# Reading the interface between a nanobody and a DUF493 protein

The starting design is a 122-residue nanobody that sits against the helices of a DUF493 domain-containing protein from unclassified Bacteroidota. All structures and binding effects here are computed, and would need experiments to confirm them.

Target: MESKSLDYNNLLFHLVKDFSWPNEYMFKFIVPFDVSSLNELKALFHSKAKVSHRESKNGKYISLTALQIMENPDEVIEIYLKAEKIKDIIAL

Starting nanobody: QVQLVESGGGLVQAGGSLRLSCAASGRTSSVYSYGWFRQAPGKERDIVAAILTRTGVTYYADSVKGRFTISRDNAKNTVYLQMNSLKPEDTAVYYCNALYTDGLKKRSAQSWGQGTQVTVSS

Computed backbone of the complex, before any changes:
Amino acid sequence: MESKSLDYNNLLFHLVKDFSWPNEYMFKFIVPFDVSSLNELKALFHSKAKVSHRESKNGKYISLTALQIMENPDEVIEIYLKAEKIKDIIAL
Amino acid sequence: QVQLVESGGGLVQAGGSLRLSCAASGRTSSVYSYGWFRQAPGKERDIVAAILTRTGVTYYADSVKGRFTISRDNAKNTVYLQMNSLKPEDTAVYYCNALYTDGLKKRSAQSWGQGTQVTVSS
């Protein structure tokens, strides 16, 4: 059961409680399978980030994983806020 | 490196309101999160609300959503907790918390205030 937008209330709690900073944080997103959406999503990450993606079984979606060093929870939240602007994105 | 002083606690009737203040001093530019926690007698300290300093994103515990509001006044280096529609179960010592980055980039650090008592009578 996936949401179109992230519950920042719960996320912030976990980022503060369960992590130490700086941290190599793992982002997971699903976008529609099109070049524009994938490029917008990739542009959110630093050039040194470890980014990979896979097409869904039915070819309708792309699953992207990004590993990036984040200095604090505020920077993580900023990435999610920017990602929300991408049409039909799902944050995992 | 960051000092916190709470004020604004007291005795209030159920349904009433209080505003808590937390004055921050020291290396406040390195703080990335301010929070309010509370501890009732015989219970563990629980998070109530938090605010990120750059994005302004807030957190609220389910038990206080819609009744409590966290906010900041950057000019005064002060964090507030506006508590409305208070209930007897809100009775606790309330603590201000700051999370900040060590200047040497070693890891996150935190500071706590001494706490302020809030008592809600029926």

Residues are numbered sequentially along each chain, not by an antibody scheme.

CDR2 supplies much of the contact. Its Leu52, Val57 and Tyr59 cover a largely nonpolar patch that includes the target's Leu12, Phe13 and Ile77, while its Arg54 and Thr55 meet the target's acidic Asp74 and Glu78. CDR1 rests on the target's Asn72 and Pro73, and CDR3 reaches Val16 and Trp21. Each mutant is compared with the current lead, which at first is this design.

## CDR1 and CDR2 against the helices

The first mutant combines Y32R, T53S, R54P and Y59G. On the target, the binder's Tyr32 touches Asn72 and Pro73, Thr53 grazes Asp74, Arg54 bonds to Asp74 and Glu78, and Tyr59 covers Asn9, Leu12 and Phe13. Should these substitutions be made, recognition of the target is predicted to deteriorate. No reliable pose emerges. Proline lacks both arginine's charge and a backbone NH, and glycine leaves nothing to pack with, though no single change can be blamed.

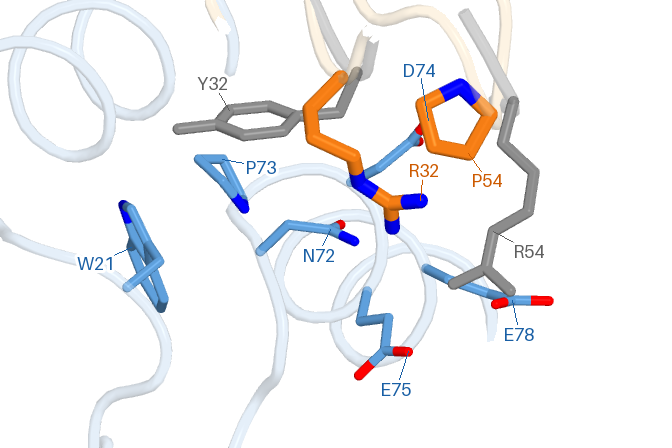
Y32R and R54P laid onto the earlier pose near the target's Asn72, Pro73, Asp74 and Glu78, with old side chains gray, new ones orange and target residues blue. Only one of the repeated predictions is pictured each time, with dashes for its possible hydrogen bonds; the text follows the consensus of the predictions, so the two can differ.

V57R replaces a valine that leans on the target's Ile77. For this variant, the predicted affinity declines. The model cannot place the binder with confidence, perhaps because a charged group is a poor match for such greasy surroundings.

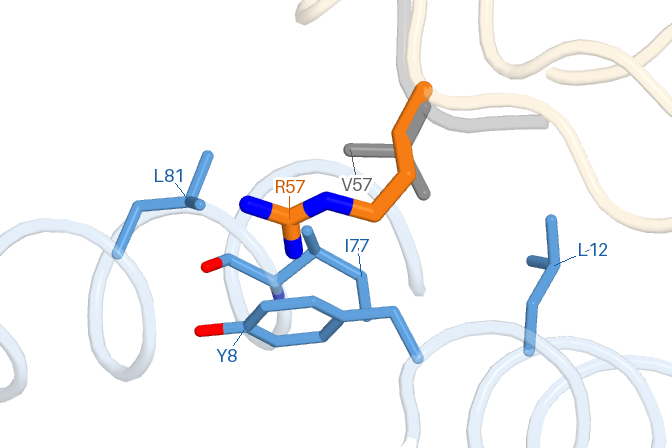
V57R laid onto the earlier pose, beside the target's Tyr8, Leu12, Ile77 and Leu81.

Next come T53Y, T55Y, V57W and T58I together. The binder's Thr55 hydrogen-bonds to the target's Asp74 and touches Ile77 and Glu78. Val57 also meets Ile77, while Thr53 skims Asp74 and Thr58 skims Asn9 and Leu12. In terms of binding, the set presumably makes the nanobody inferior to the current lead. Its position becomes uncertain. Three large rings may crowd the loop, and tyrosine is unlikely to reproduce threonine's short-range hydrogen bond.

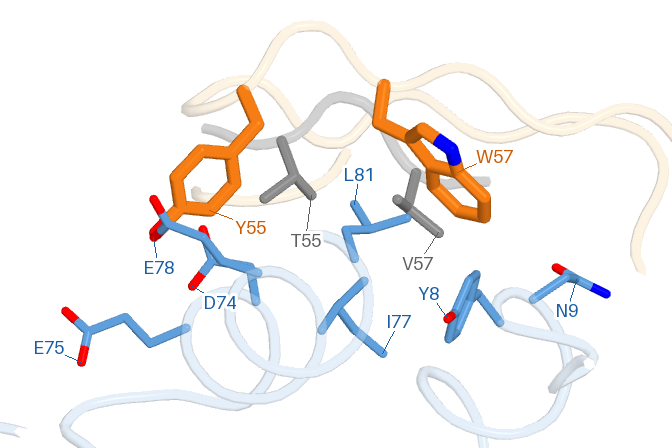
T55Y and V57W with the target's Tyr8, Asp74, Ile77, Glu78 and Leu81.

Y32V removes the CDR1 ring that lies on the target's Asn72 and Pro73. Placed in the current lead, it shifts predicted binding unfavorably, leaving no dependable pose. Flat rings stack well on proline, and a short, branched valine probably cannot supply the same surface.

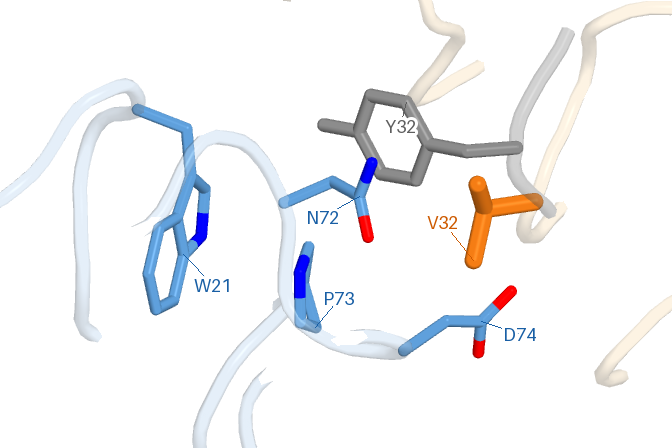
Y32V near the target's Trp21, Asn72, Pro73 and Asp74.

Y59M alters the tyrosine spanning the target's Asn9, Leu12 and Phe13. In our computational screen, it is predicted to weaken binding, and the complex is left unresolved. Methionine is hydrophobic but flexible, which suggests that the ring's rigid shape matters.

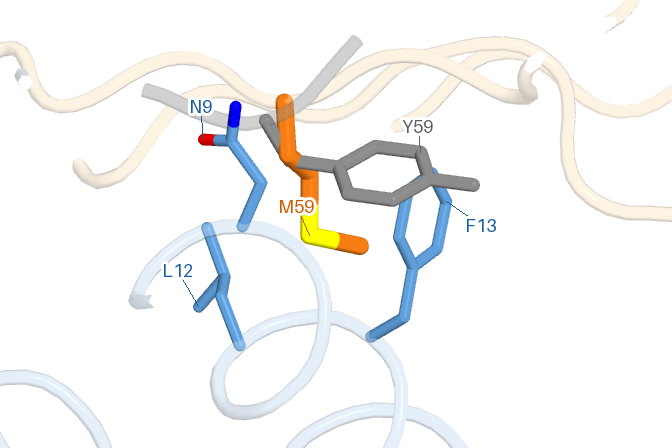
Y59M beside the target's Asn9, Leu12 and Phe13.

## Around the target's Val16 and Ile77

L99G strips the side chain from a CDR3 leucine that touches the target's Val16. Swapping it in is expected to leave the nanobody a stronger binder, and this mutant becomes the current lead. Gly99 makes no lasting contact with the target, so contacts do not explain the gain. Glycine may simply let the loop settle differently.

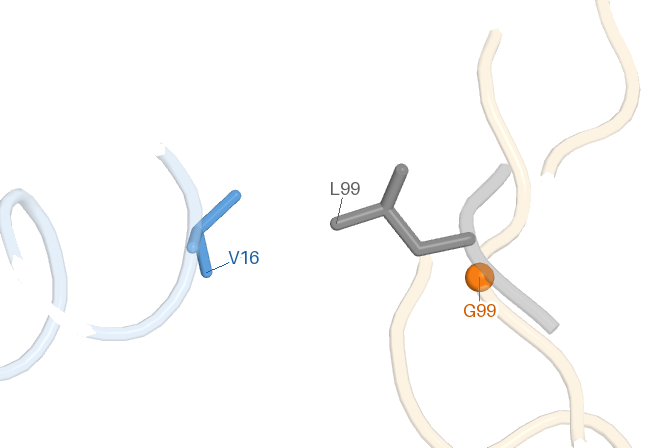
L99G next to the target's Val16.

V57F returns to the valine beside the target's Ile77. Should this substitution be made, modelled recognition of the target will improve, so it is carried forward. Phe57 keeps Ile77 and also reaches the target's Tyr8, Leu12 and Leu81. Elsewhere, the binder's Tyr32 picks up Trp21, and its Thr55 gives up a contact with Leu81. The ring likely fills a hydrophobic patch between two helices that valine only partly covers and arginine suits poorly.

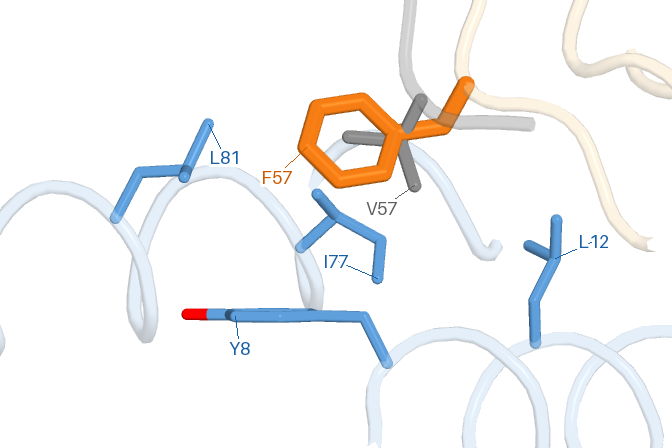
V57F among the target's Tyr8, Leu12, Ile77 and Leu81.

## The Trp21 loop and the neighboring helices

Another mutant carries Y32H, D102E, K106G and Q110E. The binder's Tyr32 now touches the target's Trp21, Asn72 and Pro73. In CDR3, Asp102 has no stable partner, Lys106 brushes the target's Pro22, and Gln110 brushes Val16. For this variant, the computed affinity improves, and all four substitutions join the lead.

His32 retains the tyrosine's contacts, while Gly106 and Glu110 make no persistent ones. The backbone hydrogen bond to the target's Trp21 passes from the binder's Ser108 to Glu102, and Thr101 gains a bond to the backbone of the target's Glu71. CDR3 seems to have rearranged, but this mutant cannot tell us which change helps.

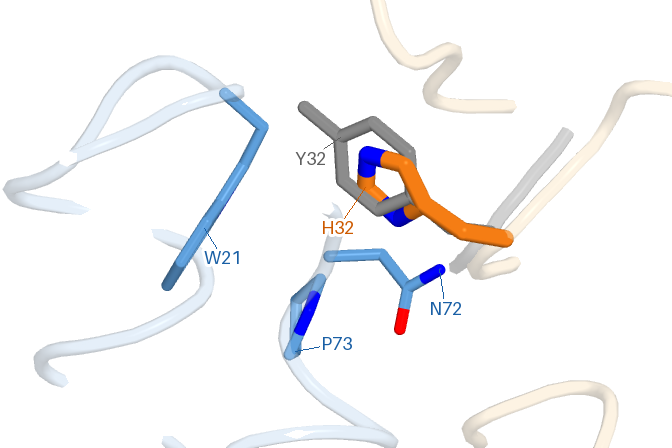
Y32H against the target's Trp21, Asn72 and Pro73.

S33A removes the hydroxyl from a CDR1 serine with no regular target contact. In terms of binding, it presumably makes the nanobody far inferior to the current lead. No trustworthy pose remains. Interface contacts offer no explanation, though the hydroxyl could support the binder's own loops.

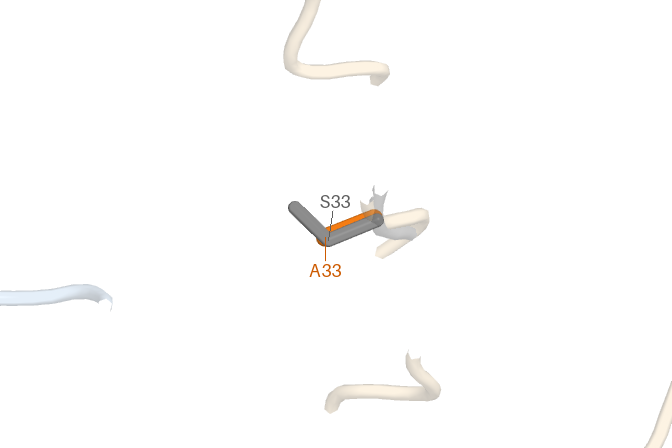
S33A, with no target residue close enough to be drawn.

T55S, F57P, Y59S and E102R then arrive together. The binder's Thr55 holds the target's Asp74 and touches Glu78, Phe57 and Tyr59 cover the hydrophobic patch, and Glu102 pairs with the Trp21 backbone. Placed in the current lead, these substitutions shift modelled binding unfavorably.

Ser55 keeps the bonds to Asp74 but loses the packing, Pro57 only skims Leu12 and Asp74, and Arg102 hardly reaches Trp21. Ser59 retains the tyrosine's neighbors and adds hydrogen bonds to Asn9, while the binder's Arg54 loses its salt bridge to Glu78. The new polar contacts apparently cannot repay the combined losses.

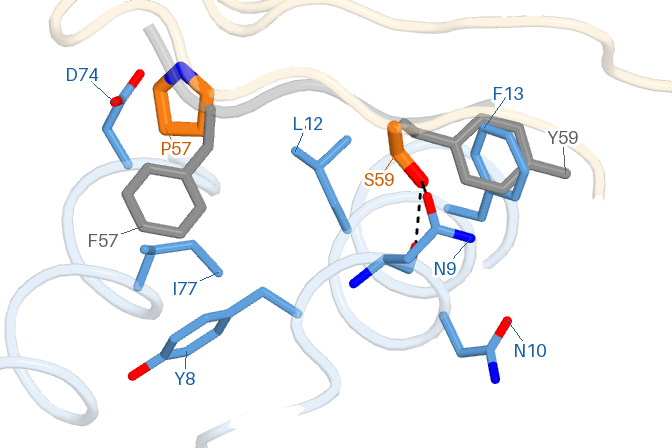
Y59S and F57P with the target's Tyr8, Asn9, Leu12, Phe13, Asp74 and Ile77.

The next mutant joins S33A with Y100T, T101S and A109S. Of the old residues, only Thr101 steadily engages the target, touching Trp21 and bonding to the Glu71 backbone. In our screen, the combination is predicted to strengthen binding, and it becomes the current lead.

Ser101 now makes a backbone-to-backbone hydrogen bond with the target's Trp21. The binder's Glu102 bonds to the target's Ser20, and its Leu104 rests on Val16 and pairs with that residue's backbone. Ala33 and Thr100 make only glancing contacts, and Ser109 makes no steady one. Smaller side chains may let CDR3 lie closer to the target. The alanine that was so costly alone is accommodated here, so its effect seems to depend on its neighbors.

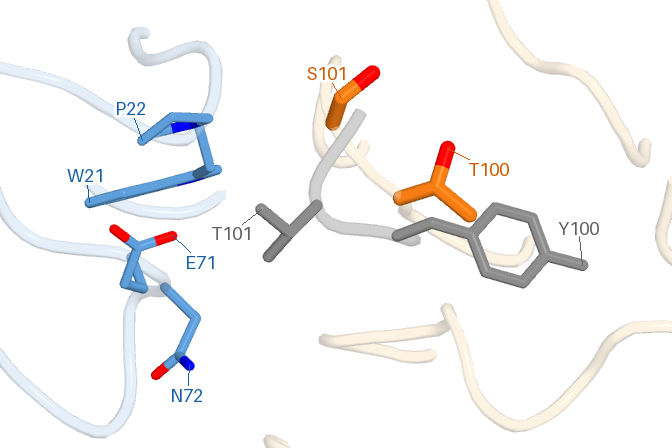
T101S and Y100T near the target's Trp21, Pro22, Glu71 and Asn72.

T100I changes a threonine that just grazes the target's Trp21. Swapping it in is expected to leave a much weaker binder, with no well-defined pose. That faint contact hardly accounts for the loss. Trading a hydroxyl for nonpolar bulk may disturb the shape of this version of CDR3.

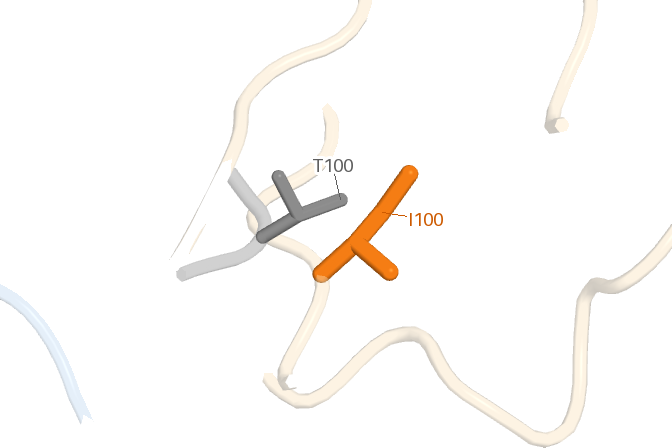
T100I, with no target residue within drawing distance.

## CDR2 over the target's Leu12

Y59Q puts an amide in place of the ring over the target's Asn9, Leu12 and Phe13. Should it be made, predicted recognition will deteriorate. Gln59 touches the target's Asn10, Leu12 and Phe13 and hydrogen-bonds to the backbone of the latter two. However, the binder's Phe57 loses Tyr8 and Leu12, and its Arg54 loses the Glu78 salt bridge. Tyrosine probably helps seat the whole loop, which would fit the methionine result too.

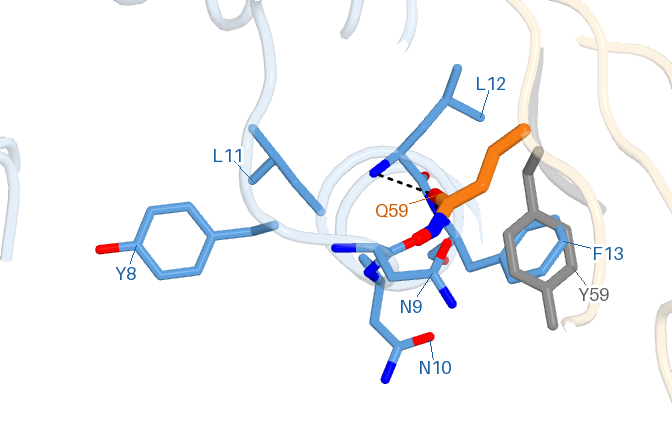
Y59Q beside the target's Asn9, Asn10, Leu12 and Phe13.

L52R, T53R, R54K and G56R make CDR2 more positive. The binder's Leu52 nestles against the target's Leu12, Pro73 and Asp74, Arg54 engages Asp74 and Glu78, and Thr53 and Gly56 lightly touch Asp74. For this variant, the predicted affinity declines sharply, and no convincing complex forms. Despite the acidic residues nearby, crowding and a charge in leucine's nonpolar seat plausibly outweigh any attraction.

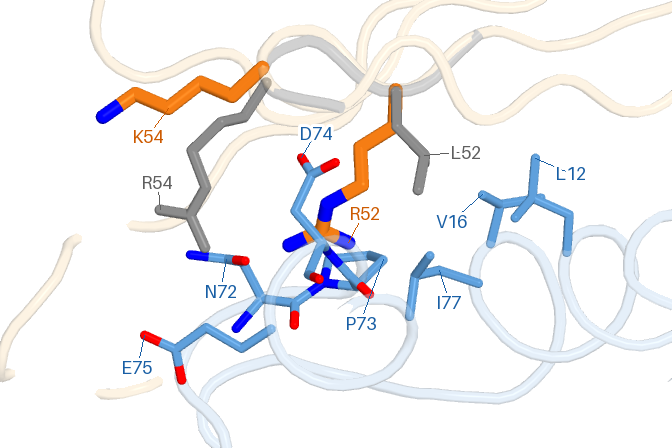
L52R and R54K laid onto the earlier pose, near the target's Leu12, Pro73, Asp74 and Glu75.

L52H changes only that leucine, with its contacts to the target's Leu12, Pro73 and Asp74. In terms of binding, it presumably makes the nanobody far inferior to the current lead. The binder's placement is again uncertain. A flat, polar ring seems a poor substitute for a compact aliphatic side chain here.

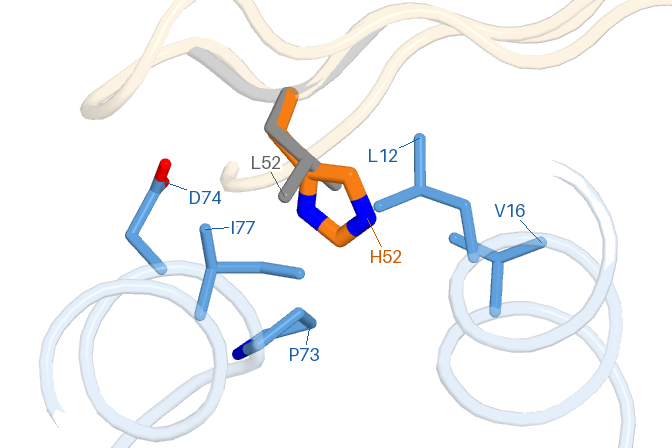
L52H laid onto the earlier pose, beside the target's Leu12, Pro73, Asp74 and Ile77.

L52M, F57I, T58I and Y59N rework the binder's Leu52, Phe57 and Tyr59, which all touch the target's Leu12, along with the peripheral Thr58. Placed in the current lead, they shift computed binding very unfavorably and yield no reliable pose. Removing both aromatic rings is a likely contributor, although the effects cannot be separated.

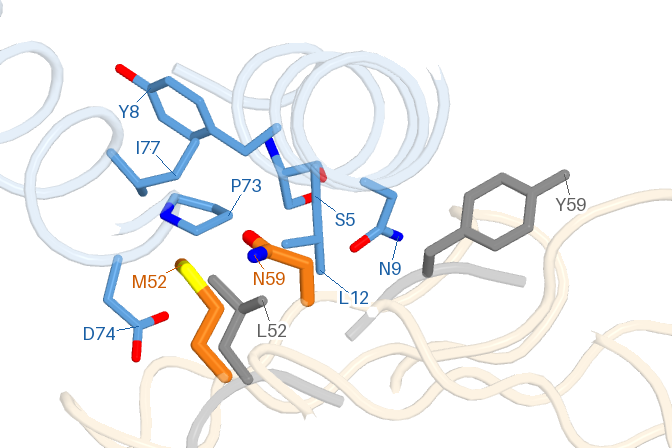
L52M and Y59N with the target's Tyr8, Asn9, Leu12, Pro73 and Asp74.

## CDR1 beside the target's Pro73

H32Y restores the original tyrosine where histidine now touches the target's Asn72 and Pro73. In our screen, it is predicted to weaken binding greatly. Tyr32 keeps both contacts and adds the target's Trp21, but the binder's Glu102 loses its hydrogen bond to Ser20. The larger ring may interfere with the rearranged CDR3. This isolates a preference for histidine, at least in this background.

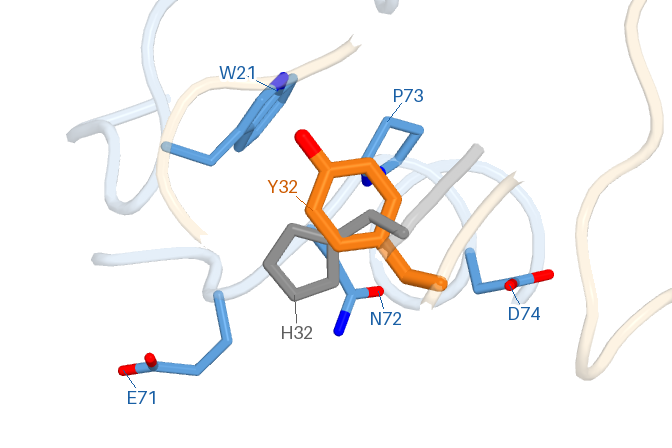
H32Y near the target's Trp21, Glu71, Asn72 and Pro73.

## What this target wants from a binder

The best design carries Y32H, S33A, V57F, L99G, Y100T, T101S, D102E, K106G, A109S and Q110E. It is predicted to bind far better than the start, with a confidently modelled interface.

Best design: QVQLVESGGGLVQAGGSLRLSCAASGRTSSVHAYGWFRQAPGKERDIVAAILTRTGFTYYADSVKGRFTISRDNAKNTVYLQMNSLKPEDTAVYYCNAGTSEGLKGRSSESWGQGTQVTVSS

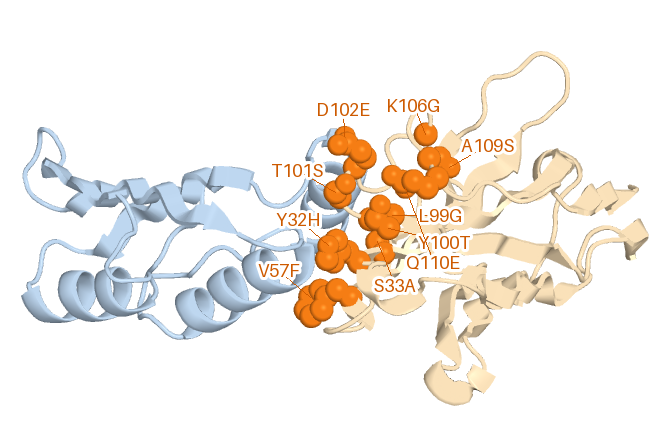
The whole final complex, with the target pale blue, the binder pale orange and side chains that differ from the start as orange spheres.

The predictions favor a hydrophobic center made of the binder's Leu52, Phe57 and Tyr59: a compact aliphatic side chain and two aromatic rings over the target's Leu12 and its neighbors. The framework backs this up, with Ile47 against the target's Phe13 and Lys17, and the Tyr60 backbone bonded to Asn9. At the acidic edge, the favored design keeps Arg54 and Thr55 for the target's Asp74 and Glu78, though neither was varied alone.

At binder position 32, the predictions favor a ring against the target's Pro73, specifically histidine with this CDR3. In CDR3 itself, they favor glycine at 99 and threonine over isoleucine at 100. That loop pairs the backbones of Ser101 and Leu104 with the target's Trp21 and Val16, while Glu102 and Lys105 bond to Ser20.

The predictions argue against putting charge or polarity into the hydrophobic center, trading its rings for smaller or more flexible side chains, and loading CDR2 with bulky residues. They also counsel care at binder positions 33 and 100, which hardly touch the target yet can change predicted binding greatly.